# A minibinder against the BAH domain of ANTI-SILENCING 1

The binder covers a patch of strands and loops, edged by a short stretch of helix, on the BAH domain of Arabidopsis thaliana protein ANTI-SILENCING 1. This surface mixes aromatic, aliphatic and polar side chains.

Target sequence: DEYRLYDCVLVGNASEPDSTEPFIGMIIKIWEHANKHIPKKVKLLWFFKPSEIAPYLEGVPNVLANEVFLASGEGLGLANTNQLEAIGGKCSVLCISKDKRNPQPSDEKFNSADFVFCRAFDVGSCKVVDTI

The starting minibinder, 66 residues long, is the first lead: MFKLTPLPKKDKQELHGLLQKLHNAIENDRPEKEIEKRKSDAKAFLKKHPGVKVLPSIIAAIYIAQ

Here is the predicted structure of the unmutated complex.
């Protein structure tokens, strides 16, 4: 349907047709080509699932079952441009804080979110970064 | 970018170069034929090294992005 800036979205993995696990991104830019018949473009900032960065998770504590890691840093793998039609739908990604002194989401909101994130993955250094 | 990837250093450098060229072609809105060439080169590299795993964002760049 209609997509807006900062929507979290699902993108199918074309390299693994047998996979049912989509990639997860956040729209950080939307624009049109001068030719209005060409589909709109989006720039996606990626989230990584634990399985997708498993080699880099040694020593990372308390990873939640539906946790994802926001791409950060500089370089390849951070964000890229896609045609809008590559998006297969919306998902909910809830930002949470591991510091219990900070405001926490309601149990209802936490339990209804598809994914949660509280930390980032720096694509240049290949390290989890606790920047939230 | 490929810190724990099981590739020799020279192959990691080659892959990084292929991906940088692809990234630049897409981000600078280069002609479709140029983008497809860069995707083809990256795909060929991955076929030669079937044990290599890359980030989802890299897979997206090679197989999905335009």
């Amino acid at each position: 349907d209609e997509y807006r800036l900062y929507d979290c979205v699902l993108v199918g993995n074309a390299s693994e047709p047998d996979s049912t696990e989509p990639f997860i991104g956040m729209i950080i830019k939307i624009w049109e080509h001068a030719n209005k018949h060409i589909p709109k473009k989006v720039k996606l900032l990626w989230f990584f699932k634990p399985s997708e960065i498993a080699p880099y998770l040694e020593g990372v504590p308390n990873v939640l079952a539906n946790e994802v890691f926001l791409a950060s840093g500089e370089g390849l793998g951070l964000a890229n441009t896609n045609q809008l039609e590559a998006i297969g739908g919306k998902c909910s990604v809830l930002c949470i804080s591991k510091d219990k002194r900070n405001p926490q989401p309601s149990d209802e909101k936490f339990n209804s979110a598809d994914f949660v994130f509280c930390r980032a993955f720096d694509v240049g250094s290949c390290k989890v970064v606790d920047t939230i | 970018m490929f810190k724990l990837t099981p590739l020799p250093k020279k192959d990691k450098q080659e892959l990084h170069g292929l991906l940088q060229k692809l990234h630049n072609a897409i981000e600078n809105d280069r002609p479709e034929k140029e983008i497809e060439k860069r995707k083809s080169d990256a795909k060929a590299f991955l076929k030669k090294h079937p044990g290599v795993k890359v980030l989802p964002s890299i897979i997206a760049a090679i197989y999905i992005a335009q």

All structures and binding outcomes here come from computation, and none has been measured.

## M1->G

Binding after M1->G is predicted to be worse than that of the current lead. The binder's N-terminal methionine rests against target L76 and makes a backbone hydrogen bond with target G124. Glycine only grazes L76, and the bond disappears. Lost nonpolar contact and a more flexible terminus may both contribute.

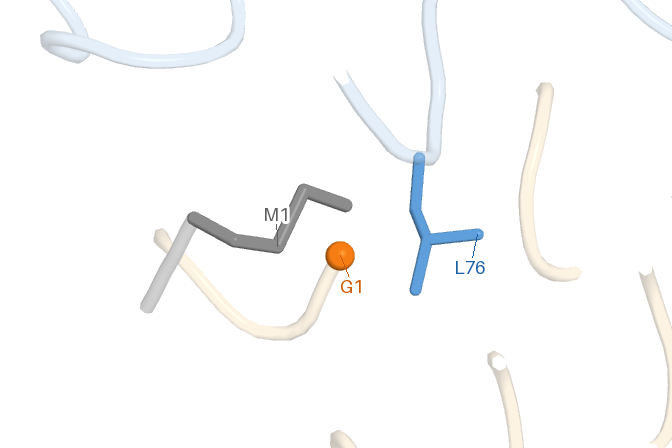
M1->G near target L76, with the old binder laid onto the new pose, the old side chain gray, the new residue orange and target residues blue. Dashes in these pictures mark polar contacts in a single prediction; the text goes by what most predictions agree on, which may be fewer bonds.

## P56->S/A61->L

If P56->S/A61->L is tested, it should come out about level with the current lead. In binder helix 3, P56 lies against target F23, F48 and E52, whereas serine finds no lasting partner. The binder shifts, and L61 reaches target F23 where alanine only brushed target N80. The new contact may offset the loss.

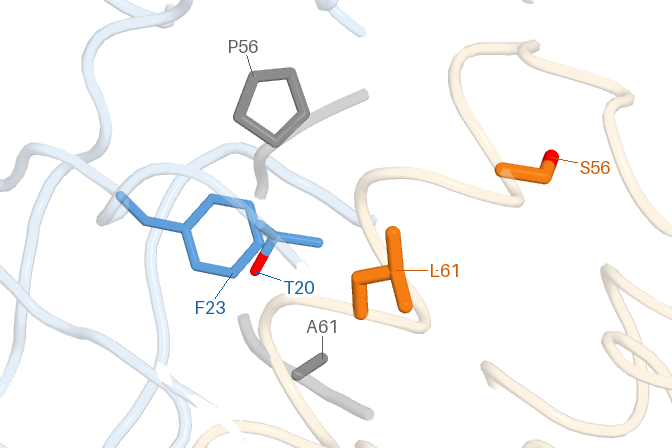
P56->S/A61->L near target T20 and F23, with the old binder overlaid on the new pose.

## H16->F

Introduce H16->F and the prediction is a decline in binding. H16, in binder helix 1, leans on target L76, which phenylalanine scarcely reaches. Binder E27 also loses its hydrogen bonds to target T81. A more hydrophobic ring does not guarantee a closer fit to leucine.

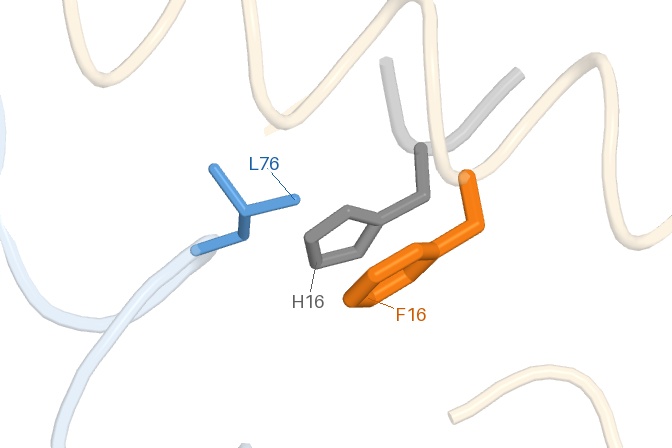
H16->F beside target L76.

## A60->D/I64->N

With A60->D/I64->N in place, predicted binding falls sharply. In the lead, binder A60 in helix 3 meets target W46, and I64 in the following loop covers target V11 and F23. The variant cannot be placed reliably, so its contacts are unknown. Burying a charge beside tryptophan is a plausible cost, but the two changes cannot be separated.

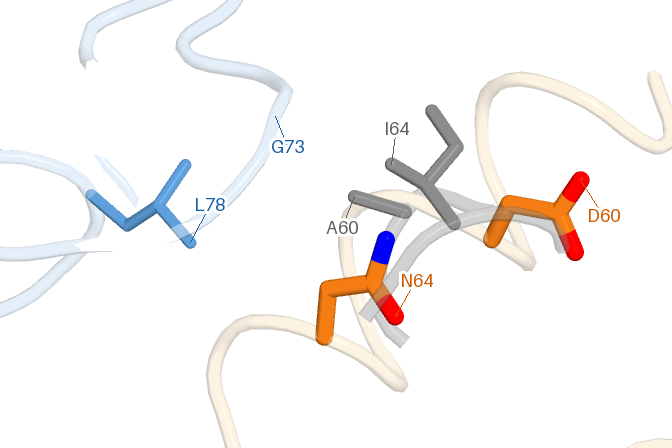
A60->D/I64->N with target G73 and L78, the old binder overlaid on the new pose.

## Q66->N

Given Q66->N, the binder is expected to bind the target worse. Its C-terminal glutamine contacts and hydrogen-bonds to target Q83, while its backbone bonds to target K41 and T81. Asparagine makes just a backbone bond to Q83. Being one carbon shorter, it may be unable to support the same arrangement.

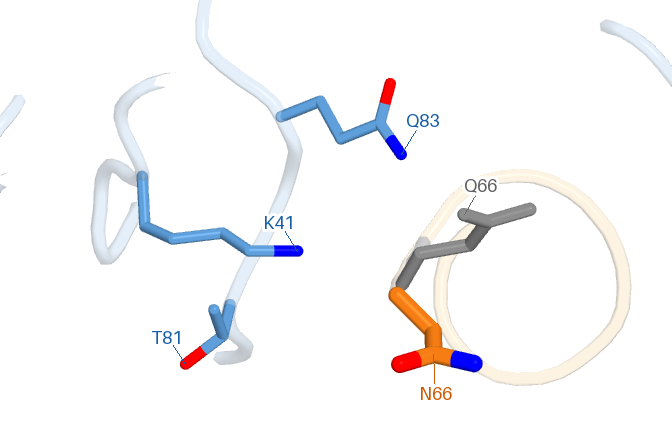
Q66->N among target K41, T81 and Q83.

## M1->Q/H16->M

The variant is M1->Q/H16->M, and the prediction is that it probably binds more loosely than the current lead. Binder position 1 trades target L76 and its backbone bond for packing against target G124 and C126. Binder M16 still meets L76, as histidine did, but Q66 loses hydrogen bonds to target T81 and Q83. Neither change can be blamed alone.

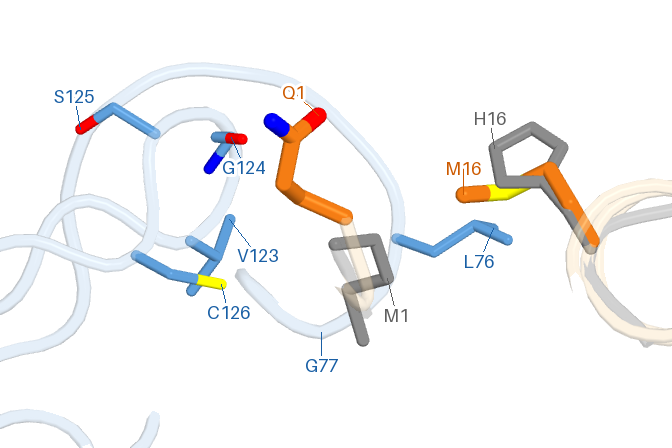
M1->Q/H16->M with target L76, G77 and V123 through C126.

## L4->F/P56->K

Computed binding after L4->F/P56->K is weaker than the current lead's. Binder loop position 4 slides from target P55 and Y56 to A54 and P55. Binder K56 keeps none of proline's contacts, and the pose moves. Lysine seems ill suited to a largely aromatic patch, though the bulkier F4 may also displace the binder.

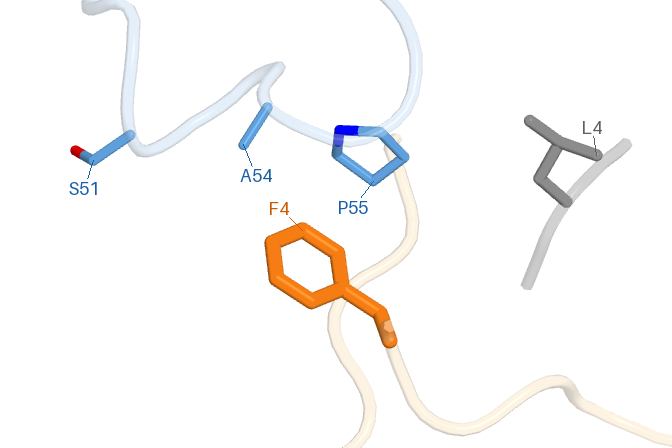
L4->F near target S51, A54 and P55, with the old binder overlaid on the new pose.

## D29->R

If D29->R is tested, it should finish far behind the current lead. D29, in a binder loop, lies at the fringe of target H33 and K41, and arginine makes no stable contact. Reversing the charge near a lysine could be unfavorable, and binder H16 also leaves target L76. Still, the contacts do not explain so large a drop.

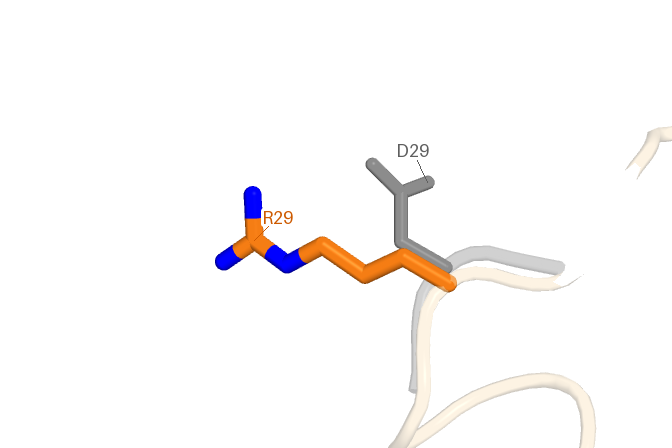
D29->R, with the old binder overlaid on the new pose and no target residue close enough to draw.

## M1->G/K3->L

Introduce M1->G/K3->L and what you get is a large improvement in predicted binding. This variant becomes the current lead. Binder K3 sits near the like charge of target K127; leucine removes that pairing, and its backbone bonds to target Y56. Binder G1 makes a backbone bond with target V123, while binder F2 takes over from methionine on target L76.

Since M1->G alone is unfavorable, the gain points to K3->L, at least alongside glycine. Relief of repulsion may be only part of the reason, because several poorer variants also separate the two lysines.

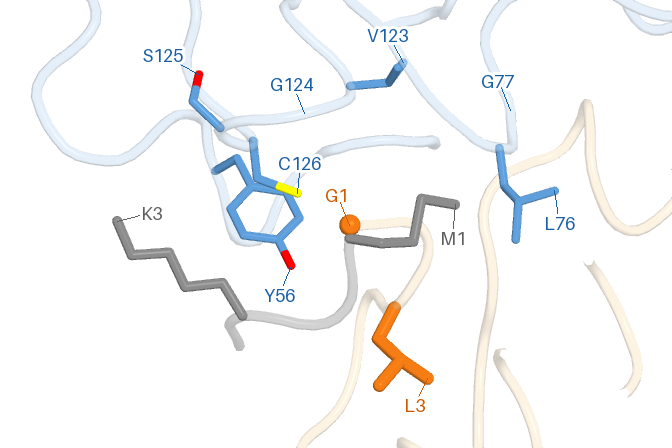
M1->G/K3->L with target Y56, L76, G77 and V123 through C126.

## H23->N

With H23->N in place, modelled binding stays about level. In binder helix 1, asparagine gives up most of histidine's contact with target L76. Gains elsewhere, including a salt bridge from binder D29 to target K41, may compensate. The lead keeps histidine.

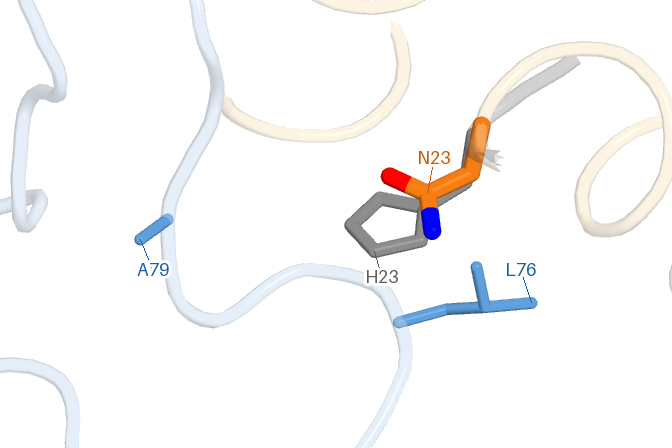
H23->N near target L76 and A79.

## H16->K/L18->K

Given H16->K/L18->K, the binder is expected to bind much as before. Binder K16 only skims target L76, where histidine packed, and position 18 has no persistent target contact as either leucine or lysine. New packing of binder E27 against target N80 and T81 may balance the loss. Neither helix 1 change is kept.

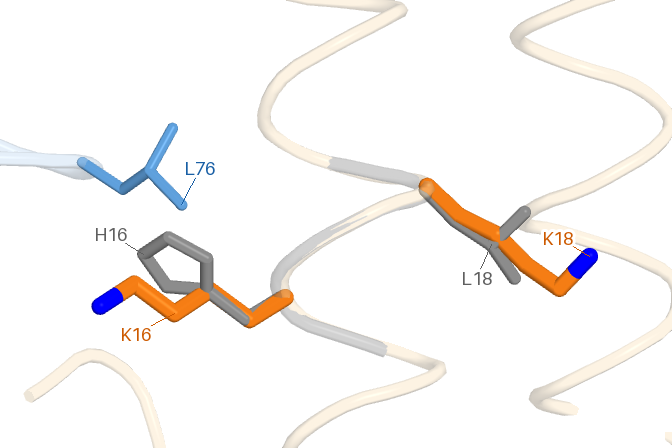
H16->K/L18->K with target L76.

## I64->F

Here the change is I64->F, and the result is a tighter predicted binder that becomes the current lead. Phenylalanine in this binder loop retains isoleucine's contacts with target V11 and F23 and extends to G12 and N13. The broader ring probably helps by covering more surface.

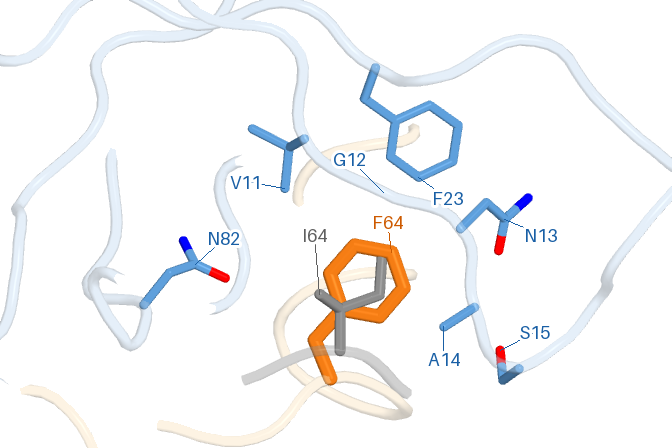
I64->F with target V11 through S15, F23 and N82.

## A60->N/F64->S

Binding after A60->N/F64->S is predicted to be better than that of the current lead, and both changes carry forward. Binder N60 keeps alanine's contact with target W46, adds F23, and hydrogen-bonds to target N80 and N82. Binder S64 surrenders the ring's packing and only brushes target A14 and N82.

A neutral amide can both donate and accept hydrogen bonds, which may suit this border between aromatic and polar residues. The smaller serine might also make room for it, so the credit belongs to the pair.

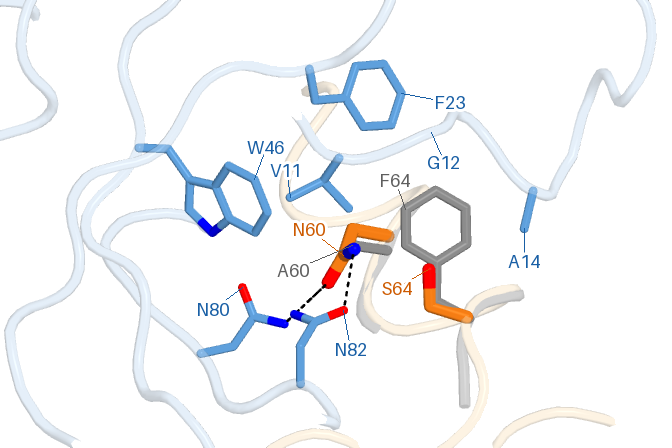
A60->N/F64->S with target V11, A14, F23, W46, N80 and N82.

## K12->E/S64->I

If K12->E/S64->I is tested, it should roughly match the current lead. Binder position 12, in helix 1, holds no steady target contact with either charge. Binder I64 packs against target V11 and A14, where serine makes little contact, yet there is no net gain. Bulk here may matter little once binder N60 is present. Neither change is kept.

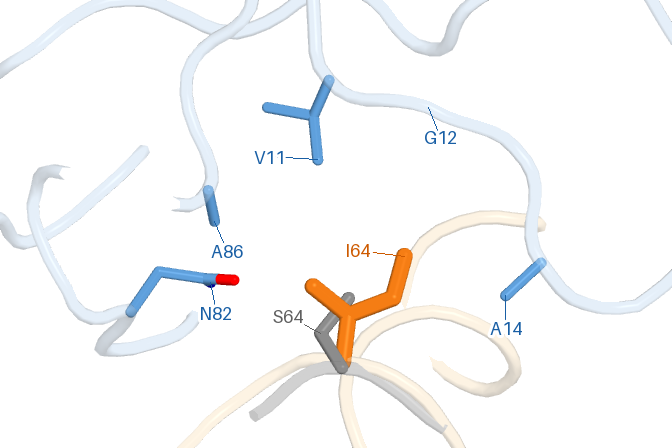
S64->I with target V11, G12, A14, N82 and A86.

## What this target wants from a binder

The best design carries M1->G/K3->L/A60->N/I64->S and is predicted to bind far better than the start.

Its sequence: GFLLTPLPKKDKQELHGLLQKLHNAIENDRPEKEIEKRKSDAKAFLKKHPGVKVLPSIINAIYSAQ

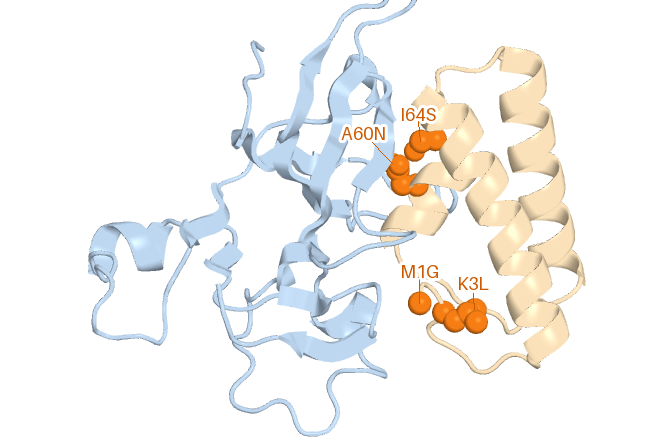
The final complex, with the target pale blue, the binder pale orange and side chains that differ from the start as orange spheres.

The predictions favor a helix laid across target F23, W46 and F48. Binder P56, S57 and I59 supply compact packing, and a neutral amide at 60 reaches target N80 and N82. At binder position 64, phenylalanine helps alongside A60, while serine and isoleucine both appear acceptable alongside N60.

Around target L76, the favored design places binder F2, H16, H23 and I58, although both histidines tolerate some polar replacements. At the binder's N-terminus, the predictions prefer glycine at 1 paired with uncharged leucine at 3, both bonding through their backbones, with L4 against target P55 and Y56. The polar edge uses binder E27 against target T81, D29 near target H33, and Q66 near target K41.

The predictions argue most strongly against binder arginine at 29 and the pair A60->D/I64->N. They also disfavor phenylalanine at 16, asparagine at 66, L4->F/P56->K, and replacing M1 with glycine while K3 remains.